Designing a minibinder against the exodeoxyribonuclease 7 small subunit

The starting design was a helical minibinder of 78 residues that laid its second and third helices against the helices of its target, the exodeoxyribonuclease 7 small subunit from Bacteroidota. Every complex here was modelled, and every binding outcome was a prediction drawn from those models, not a measurement.

Target sequence: MEKIKNYETALSELKTIVSKIENDSVSVDELTKKVERASELMKYCKTVLTKTETEVNSALDDMVDLNEDSND

Starting design: MSYEELEKEIEKLKEEYAEVASRYPGSIIAKPKAIILEIILRLMDKALEMYKKSDKKDKLEKIIIKLMKTFRSILKSN

This is the structural model for those sequences.
């Protein structure tokens, strides 16, 4: 099971998997294996996207709090 | 599930994708989310094409259902 390094690498591997499935003749067993890997990559990407949204929202809240503290 | 039932379910997901894609210009998260959802749709389309021609329909159905569940999970991650 290959380690996932970051979002961009995961997305690049996902695009490669899809391209191979679309362009090459793959068996059902090969499709299963590639879809399993793709599922791992997609889970990772989902986690990064959820974390990024939370971090952006938190940063905006902190900016508002800092401005309020600055005025008080 | 039959080919027609699977195709119908995939078509419903394509409609949901189009809604997410319409938010694409106005959301930091919508663009990368739409890219991943499109990849899942492409995987499902290929699996459905193979389903039509293959005698391993049970295995292909399981793959398509797994991909549908993954699609729904990512769609709801907002």
């Amino acid at each position: 099971m290959e380690k996932i390094k970051n979002y961009e690498t995961a997305l690049s591997e996902l695009k490669t998997i899809v391209s191979k499935i679309e362009n090459d003749s793959v068996s059902v067993d090969e499709l299963t294996k590639k879809v399993e890997r793709a599922s791992e990559l997609m889970k990772y990407c989902k986690t990064v996207l959820t974390k990024t949204e939370t971090e952006v929202n938190s940063a905006l809240d902190d900016m508002v709090d800092l401005n309020e503290d600055s005025n008080d | 599930m039959s080919y027609e039932e699977l195709e119908k379910e995939i078509e419903k997901l394509k409609e949901e994708y189009a809604e997410v894609a319409s938010r694409y210009p106005g959301s930091i998260i919508a663009k990368p989310k739409a890219i991943i959802l499109e990849i899942i749709l492409r995987l499902m389309d290929k699996a459905l094409e193979m389903y039509k021609k293959s005698d391993k329909k049970d295995k292909l159905e399981k793959i398509i259902i797994k991909l549908m569940k993954t699609f729904r999970s990512i769609l709801k991650s907002n």

The binder's second helix ran from Ile29, beside target Thr52 and Glu53, to Met50, against target Val26, Val28 and Leu31. Its third helix ran back past target Val35, Met42 and Lys46. Each trial made substitutions in the incumbent, the best design up to that point, and was judged against it.

1. The first substitution was Lys66 to Asn, in the third helix, where the lysine only grazed target Glu36 and Ser39. The predicted affinity roughly equalled that of the incumbent, which stayed. Asn66 made no lasting contact, suggesting that the lysine had contributed little.

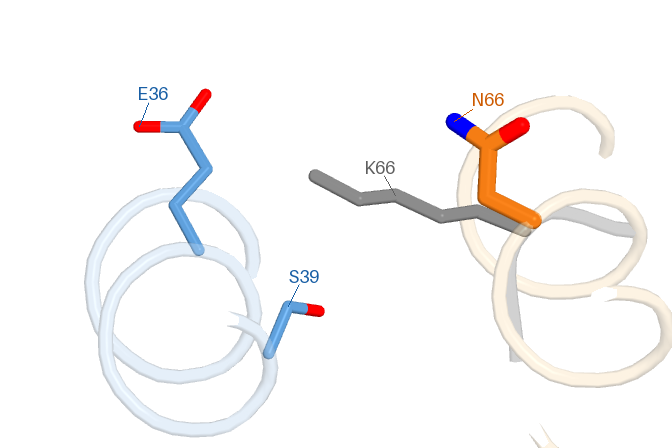
Lys66 to Asn is shown with the old side chain in gray, the new one in orange, and target Glu36 and Ser39 in blue. Only one of the repeated predictions is pictured each time, with dashes for its possible hydrogen bonds; the text goes by what most predictions agree on, which may be fewer bonds.

2. Here Leu43 to Gly was examined, at a second-helix position resting on target Val18. Predicted binding was greatly diminished. Gly43 hardly reached Val18, and binder Ile36 lost target Met42, although binder Ile39 picked up target Lys15. Glycine probably left a hollow in the nonpolar interface and loosened the helix too.

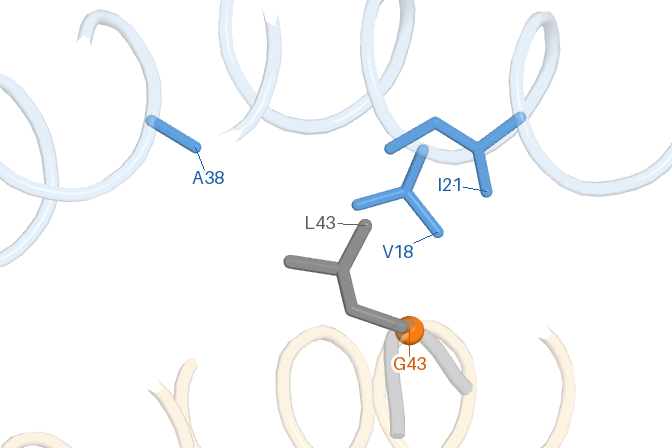
Leu43 to Gly is shown with target Val18, Ile21 and Ala38.

3. Next came Ile36 to Asp and Arg42 to Phe. The isoleucine had met target Tyr7, Met42 and Cys45, while the arginine lay on target Val18 and formed a salt bridge with Glu22. Versus the incumbent, this variant was predicted to be a far weaker binder. Asp36 kept only Met42, Phe42 touched target Val18, Ile21 and Glu22 without the bridge, and contacts fell away elsewhere on both helices. A charge in a nonpolar patch and a lost ion pair could each have been costly.

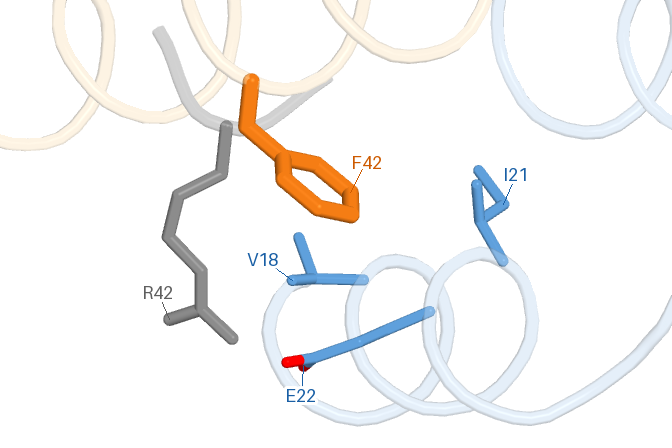
Arg42 to Phe is shown with target Val18, Ile21 and Glu22.

4. This trial combined Arg42 to Phe, Met50 to Leu, Leu60 to Pro and Asn78 to His. Arg42 had paired with target Glu22, Met50 and Leu60 had shared target Val28, and the terminal Asn78 had brushed target Glu53. The computed affinity trailed the incumbent's by a wide margin. The variant could not be placed reliably, so contacts offered no explanation, though proline may have disrupted the third helix.

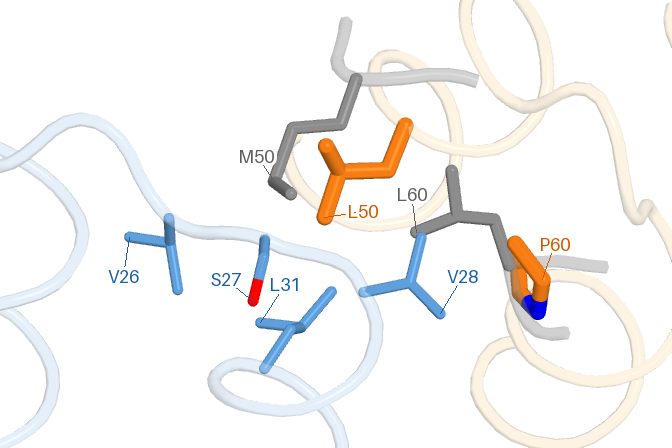
Met50 to Leu and Leu60 to Pro are shown with target Val26, Val28 and Leu31.

5. Here the substitutions were Ile40 to Leu, against target Met42, and Lys59 to Met, where the lysine touched target Val28 and Thr32 and bridged to Asp29. Modelled binding was diminished. Leu40 still met Met42, while Met59 kept only Val28, and binder Lys56 took over the pairing with Asp29. That replacement bridge may have been a poorer one, or leucine may have fitted less well.

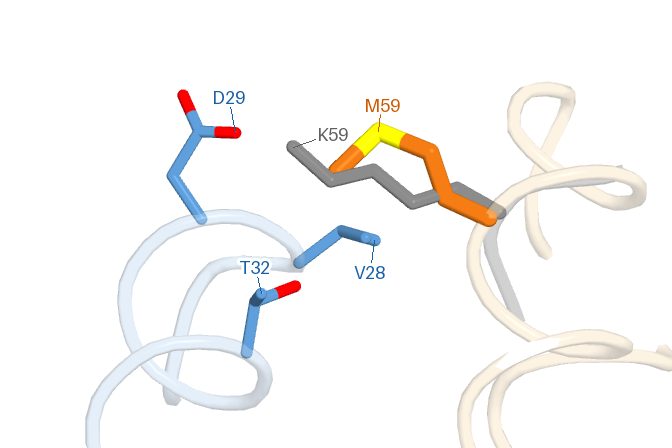
Lys59 to Met is shown with target Val28, Asp29 and Thr32.

6. Ile36 to Trp and Ile40 to Tyr put aromatic rings where both isoleucines had leaned on target Met42. Against the incumbent, the variant was expected to bind more weakly. Yet Trp36 hydrogen-bonded to target Tyr7 and reached Leu14, and Tyr40 hydrogen-bonded to the backbone of target Ala38. Binder Ser77 lost target Lys46. Perhaps the rings crowded the interface, at a cost the added bonds could not repay.

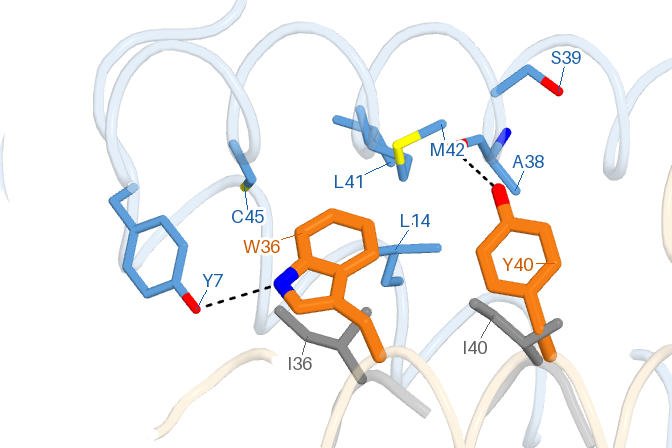
Ile36 to Trp and Ile40 to Tyr are shown with target Tyr7, Leu14, Ala38, Met42 and Cys45.

7. Pro32 to Lys changed a second-helix residue lying against target Tyr7 and Leu49. The predicted affinity exceeded that of the incumbent, and this variant took its place. Lys32 kept the same partners, and binder Lys33 now settled on Leu49 as well. Proline cannot donate a backbone hydrogen bond, so the gain plausibly came from a more regular helix, with the lysine's hydrocarbon stem preserving the packing.

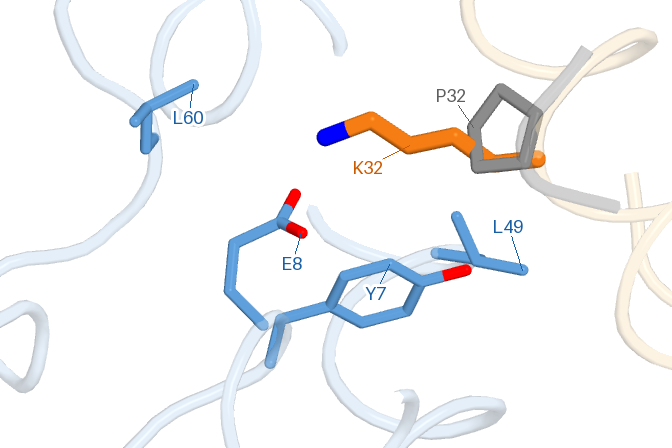
Pro32 to Lys is shown with target Tyr7, Glu8 and Leu49.

8. Here Ile29 to Phe was examined with Thr70 to Ile. In the new incumbent, Ile29 only skimmed target Leu49, and Thr70 rested on target Met42. Predicted binding was essentially unaffected, and neither change was kept. Phe29 reached target Thr52 and Glu53, and Ile70 added target Ser39, polar partners that may have offered little to nonpolar side chains.

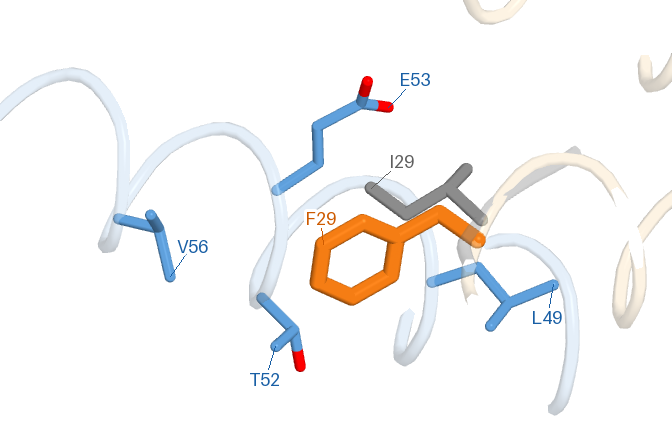
Ile29 to Phe is shown with target Leu49, Thr52, Glu53 and Val56.

9. Ile29 to Phe was then tried alone, at the same light contact with target Leu49. Versus the incumbent, it was predicted to be about as good a binder. The ring covered target Thr52, Glu53 and Val56, while binder Lys33 slipped off Leu49. Extra coverage at this end apparently brought no net benefit.

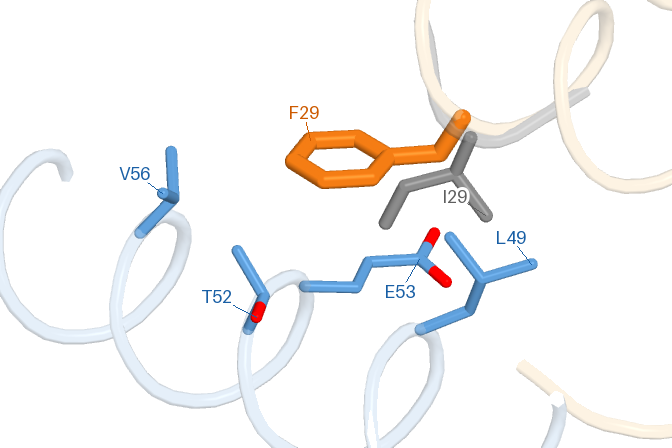
Ile29 to Phe is shown beside target Leu49, Thr52, Glu53 and Val56.

10. The next trial made Arg42 to Glu, Leu43 to Lys, Lys46 to His and Ile74 to Leu, at positions touching target Glu22, Val18, Ile21 and Lys46, respectively. The expected affinity fell far short of the incumbent's. No trustworthy binding arrangement emerged. Glu42 might have repelled target Glu22, and Lys43 might have buried a charge, but neither effect was isolated.

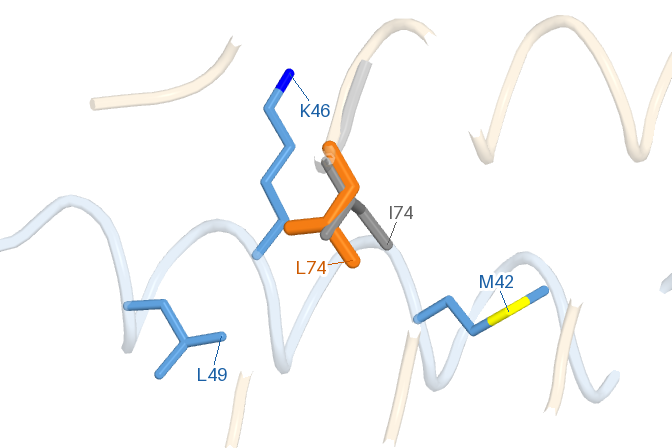
Ile74 to Leu is shown laid onto the earlier design's pose, with target Met42, Lys46 and Leu49.

11. Here Lys66 to Ser was examined, again at the fringe of target Glu36 and Ser39. Computed binding was about unchanged. Ser66 found no stable partner, and binder Lys33 lost target Leu49. As with asparagine, the result suggested a tolerant position.

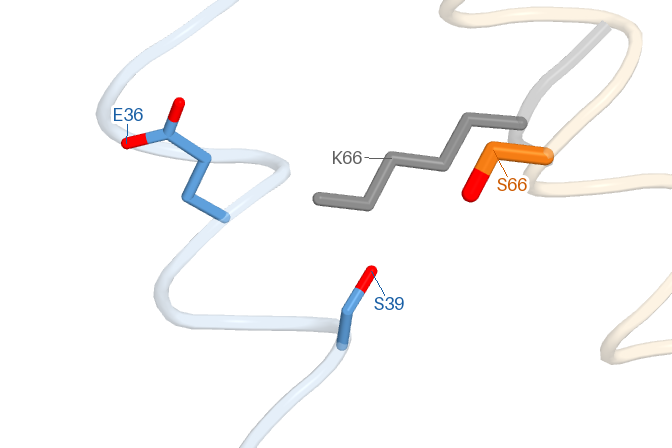
Lys66 to Ser is shown with target Glu36 and Ser39.

12. Ile40 to Val, Lys46 to Glu, Leu60 to Phe and Lys66 to Gly came together. The first three positions had touched target Met42, Ile21 and Val28, respectively, and the last had grazed target Glu36 and Ser39. Compared with the incumbent, this was predicted to be a much weaker binder. Its placement was too uncertain to read contacts from. Possible causes included an acid near target Glu22 and Asp24, a bulky ring at position 60 and a glycine within a helix.

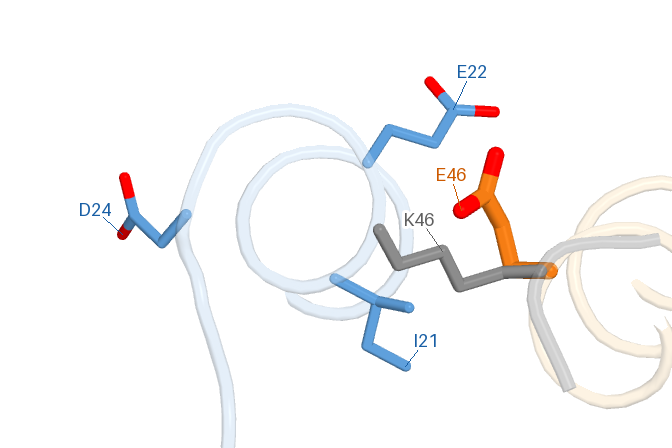
Binder Lys46 to Glu is shown with target Ile21, Glu22 and Asp24.

13. Ile29 to Phe, beside target Leu49, was paired with Leu75 to Lys, at a third-helix position with no regular target contact. The modelled affinity about matched the incumbent's. Phe29 again covered target Thr52, Glu53 and Val56, and binder Lys33 left Leu49. Lys75 stayed clear of the target, which probably explained why its charge was tolerated.

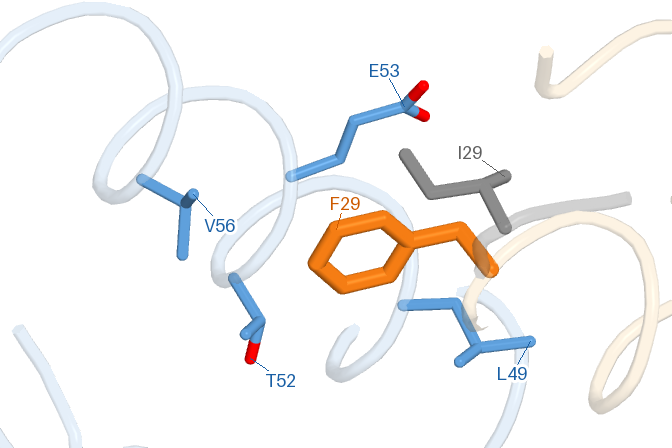
Ile29 to Phe is shown near target Leu49, Thr52, Glu53 and Val56.

14. Here Ile29 to Phe was examined with Ile40 to Ala, replacing residues that skimmed target Leu49 and rested on target Met42, respectively. Predicted binding was enhanced, and both substitutions joined Lys32 in the incumbent. Phe29 made its familiar contacts, Ala40 still touched Met42, and binder Ile74 now reached Met42 too. Since Phe29 alone had been neutral, alanine seemed to make the difference, at least alongside that ring, perhaps by letting the helices settle closer around the methionine.

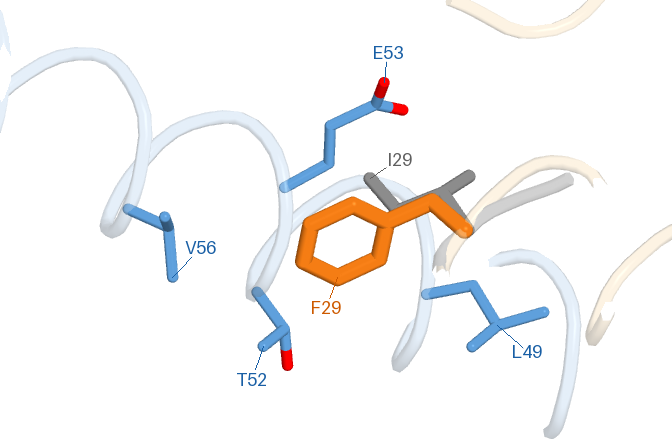
Ile29 to Phe is shown among target Leu49, Thr52, Glu53 and Val56.

15. Ile36 to Leu moved the branch point of a side chain that now touched target Met42 and Cys45. Versus the incumbent, the variant was expected to bind about equally well, and it was not kept. Leu36 retained only Cys45, so a similarly sized nonpolar residue appeared to suffice.

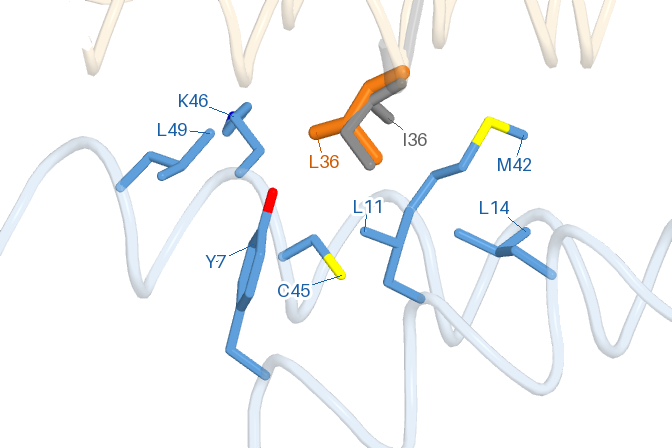
Ile36 to Leu is shown with target Tyr7, Leu14, Met42 and Cys45.

16. Along the second helix came Ile35 to Val, Ile36 to Gln, Ile39 to Glu and Leu43 to Tyr. Ile35 had brushed target Leu11 and Lys15, Ile36 had met target Met42 and Cys45, Ile39 had covered target Leu14 and Val18, and Leu43 had shared Val18. The predicted affinity lagged far behind the incumbent's. Val35 touched Leu11, Gln36 kept Cys45, and Glu39 turned to Lys15. Tyr43 packed widely and hydrogen-bonded to the backbone of target Leu14 and Val18. Making this nonpolar stripe polar probably cost more than the new contacts returned.

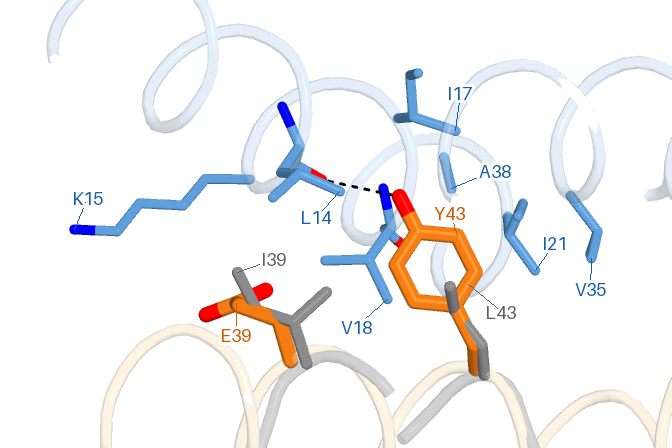
Leu43 to Tyr and Ile39 to Glu are shown with target Leu14, Lys15, Val18 and Ile21.

17. Here Leu67 to Ala was examined, where the third helix lay on target Val35. Computed binding was diminished. Ala67 no longer held any contact, suggesting that this position needed leucine's reach.

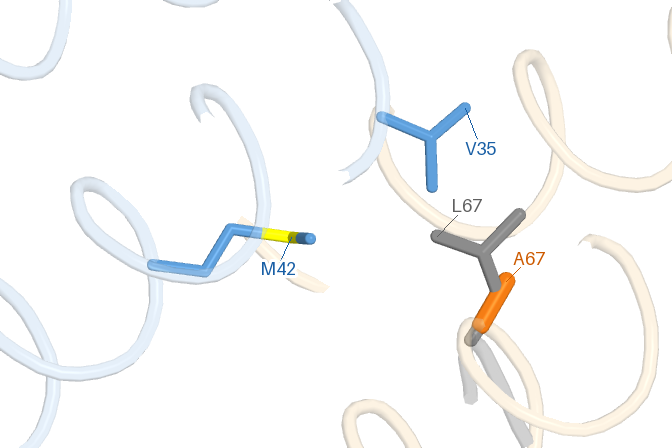
Leu67 to Ala is shown with target Val35 and Met42.

18. This trial combined Phe29 to Ile, Lys56 to Glu, Lys66 to Asn and Thr70 to Ile. Phe29 had covered target Thr52, Glu53 and Val56, and Lys56, in a loop, had touched target Val28. Lys66 had grazed target Ser39, to which Thr70 hydrogen-bonded while resting on target Met42. The variant was predicted to bind about as well as the incumbent, which remained. Ile29 kept only Thr52, and Glu56 held Val28 but approached the like charge of target Asp29. Asn66 hydrogen-bonded to Ser39, and Ile70 lay across target Ser39, Met42 and Lys43. Small gains and losses may have cancelled.

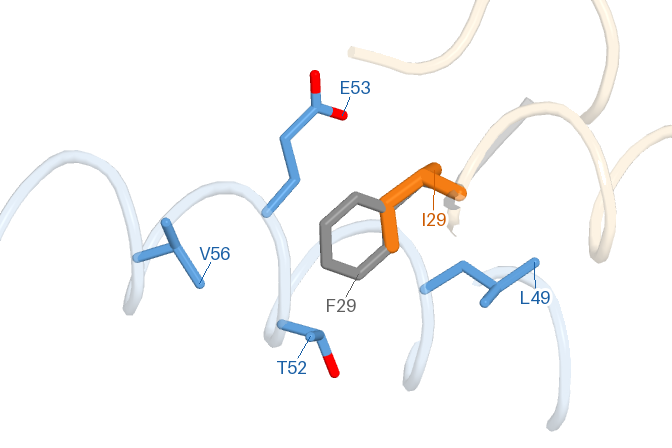
Phe29 to Ile is shown with target Leu49, Thr52, Glu53 and Val56.

19. Lys33 to Arg came with Ile36 to Leu, Lys56 to Glu and Thr70 to Ile. Lys33 had scarcely reached target Leu49, Ile36 had met target Met42 and Cys45, Lys56 target Val28, and Thr70 target Ser39 and Met42. The predicted affinity exceeded the incumbent's, and all four were kept. Arg33 formed a salt bridge with target Glu53, Leu36 held Cys45, Glu56 stayed on Val28 near target Asp29, and Ile70 covered Ser39 and Met42. The bridge was a plausible source of the gain, since the other substitutions had appeared in neutral variants, but Arg33 was never tested alone.

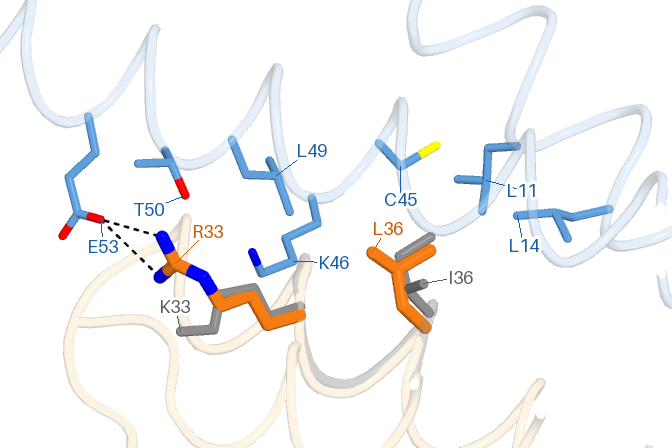
Ile36 to Leu and Lys33 to Arg are shown with target Cys45, Leu49 and Glu53.

That variant was the best overall, carrying Phe29, Lys32, Arg33, Leu36, Ala40, Glu56 and Ile70. Its interface was modelled with confidence, and it was predicted to bind far better than the starting design.

Final design: MSYEELEKEIEKLKEEYAEVASRYPGSIFAKKRAILLEIALRLMDKALEMYKKSDEKDKLEKIIIKLMKIFRSILKSN

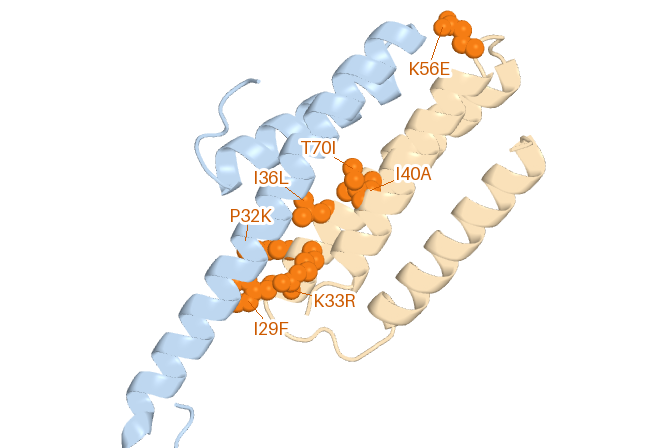
The whole final complex is shown with the target in pale blue, the binder in pale orange, and side chains that differ from the start as orange spheres.

So what did this target want? The predictions favored a continuous aliphatic face: binder Leu36 on target Cys45, Ile39 and Leu43 around target Val18, Met50 and Leu60 on target Val28, and Ile63 and Leu67 on target Val35. They favored positive partners for the target's acids, with binder Arg42, Lys59 and Arg33 meeting target Glu22, Asp29 and Glu53, although no trial isolated those bridges. They also preferred lysine to proline at binder position 32, and a small alanine at 40, opposite target Met42. Binder positions 29, 56, 66, 70 and 75 tolerated some change. The predictions argued against trimming Leu43 or Leu67 and, from combined substitutions only, against polar residues in the nonpolar stripe, large rings at 36 and 40, and proline or glycine in the third helix.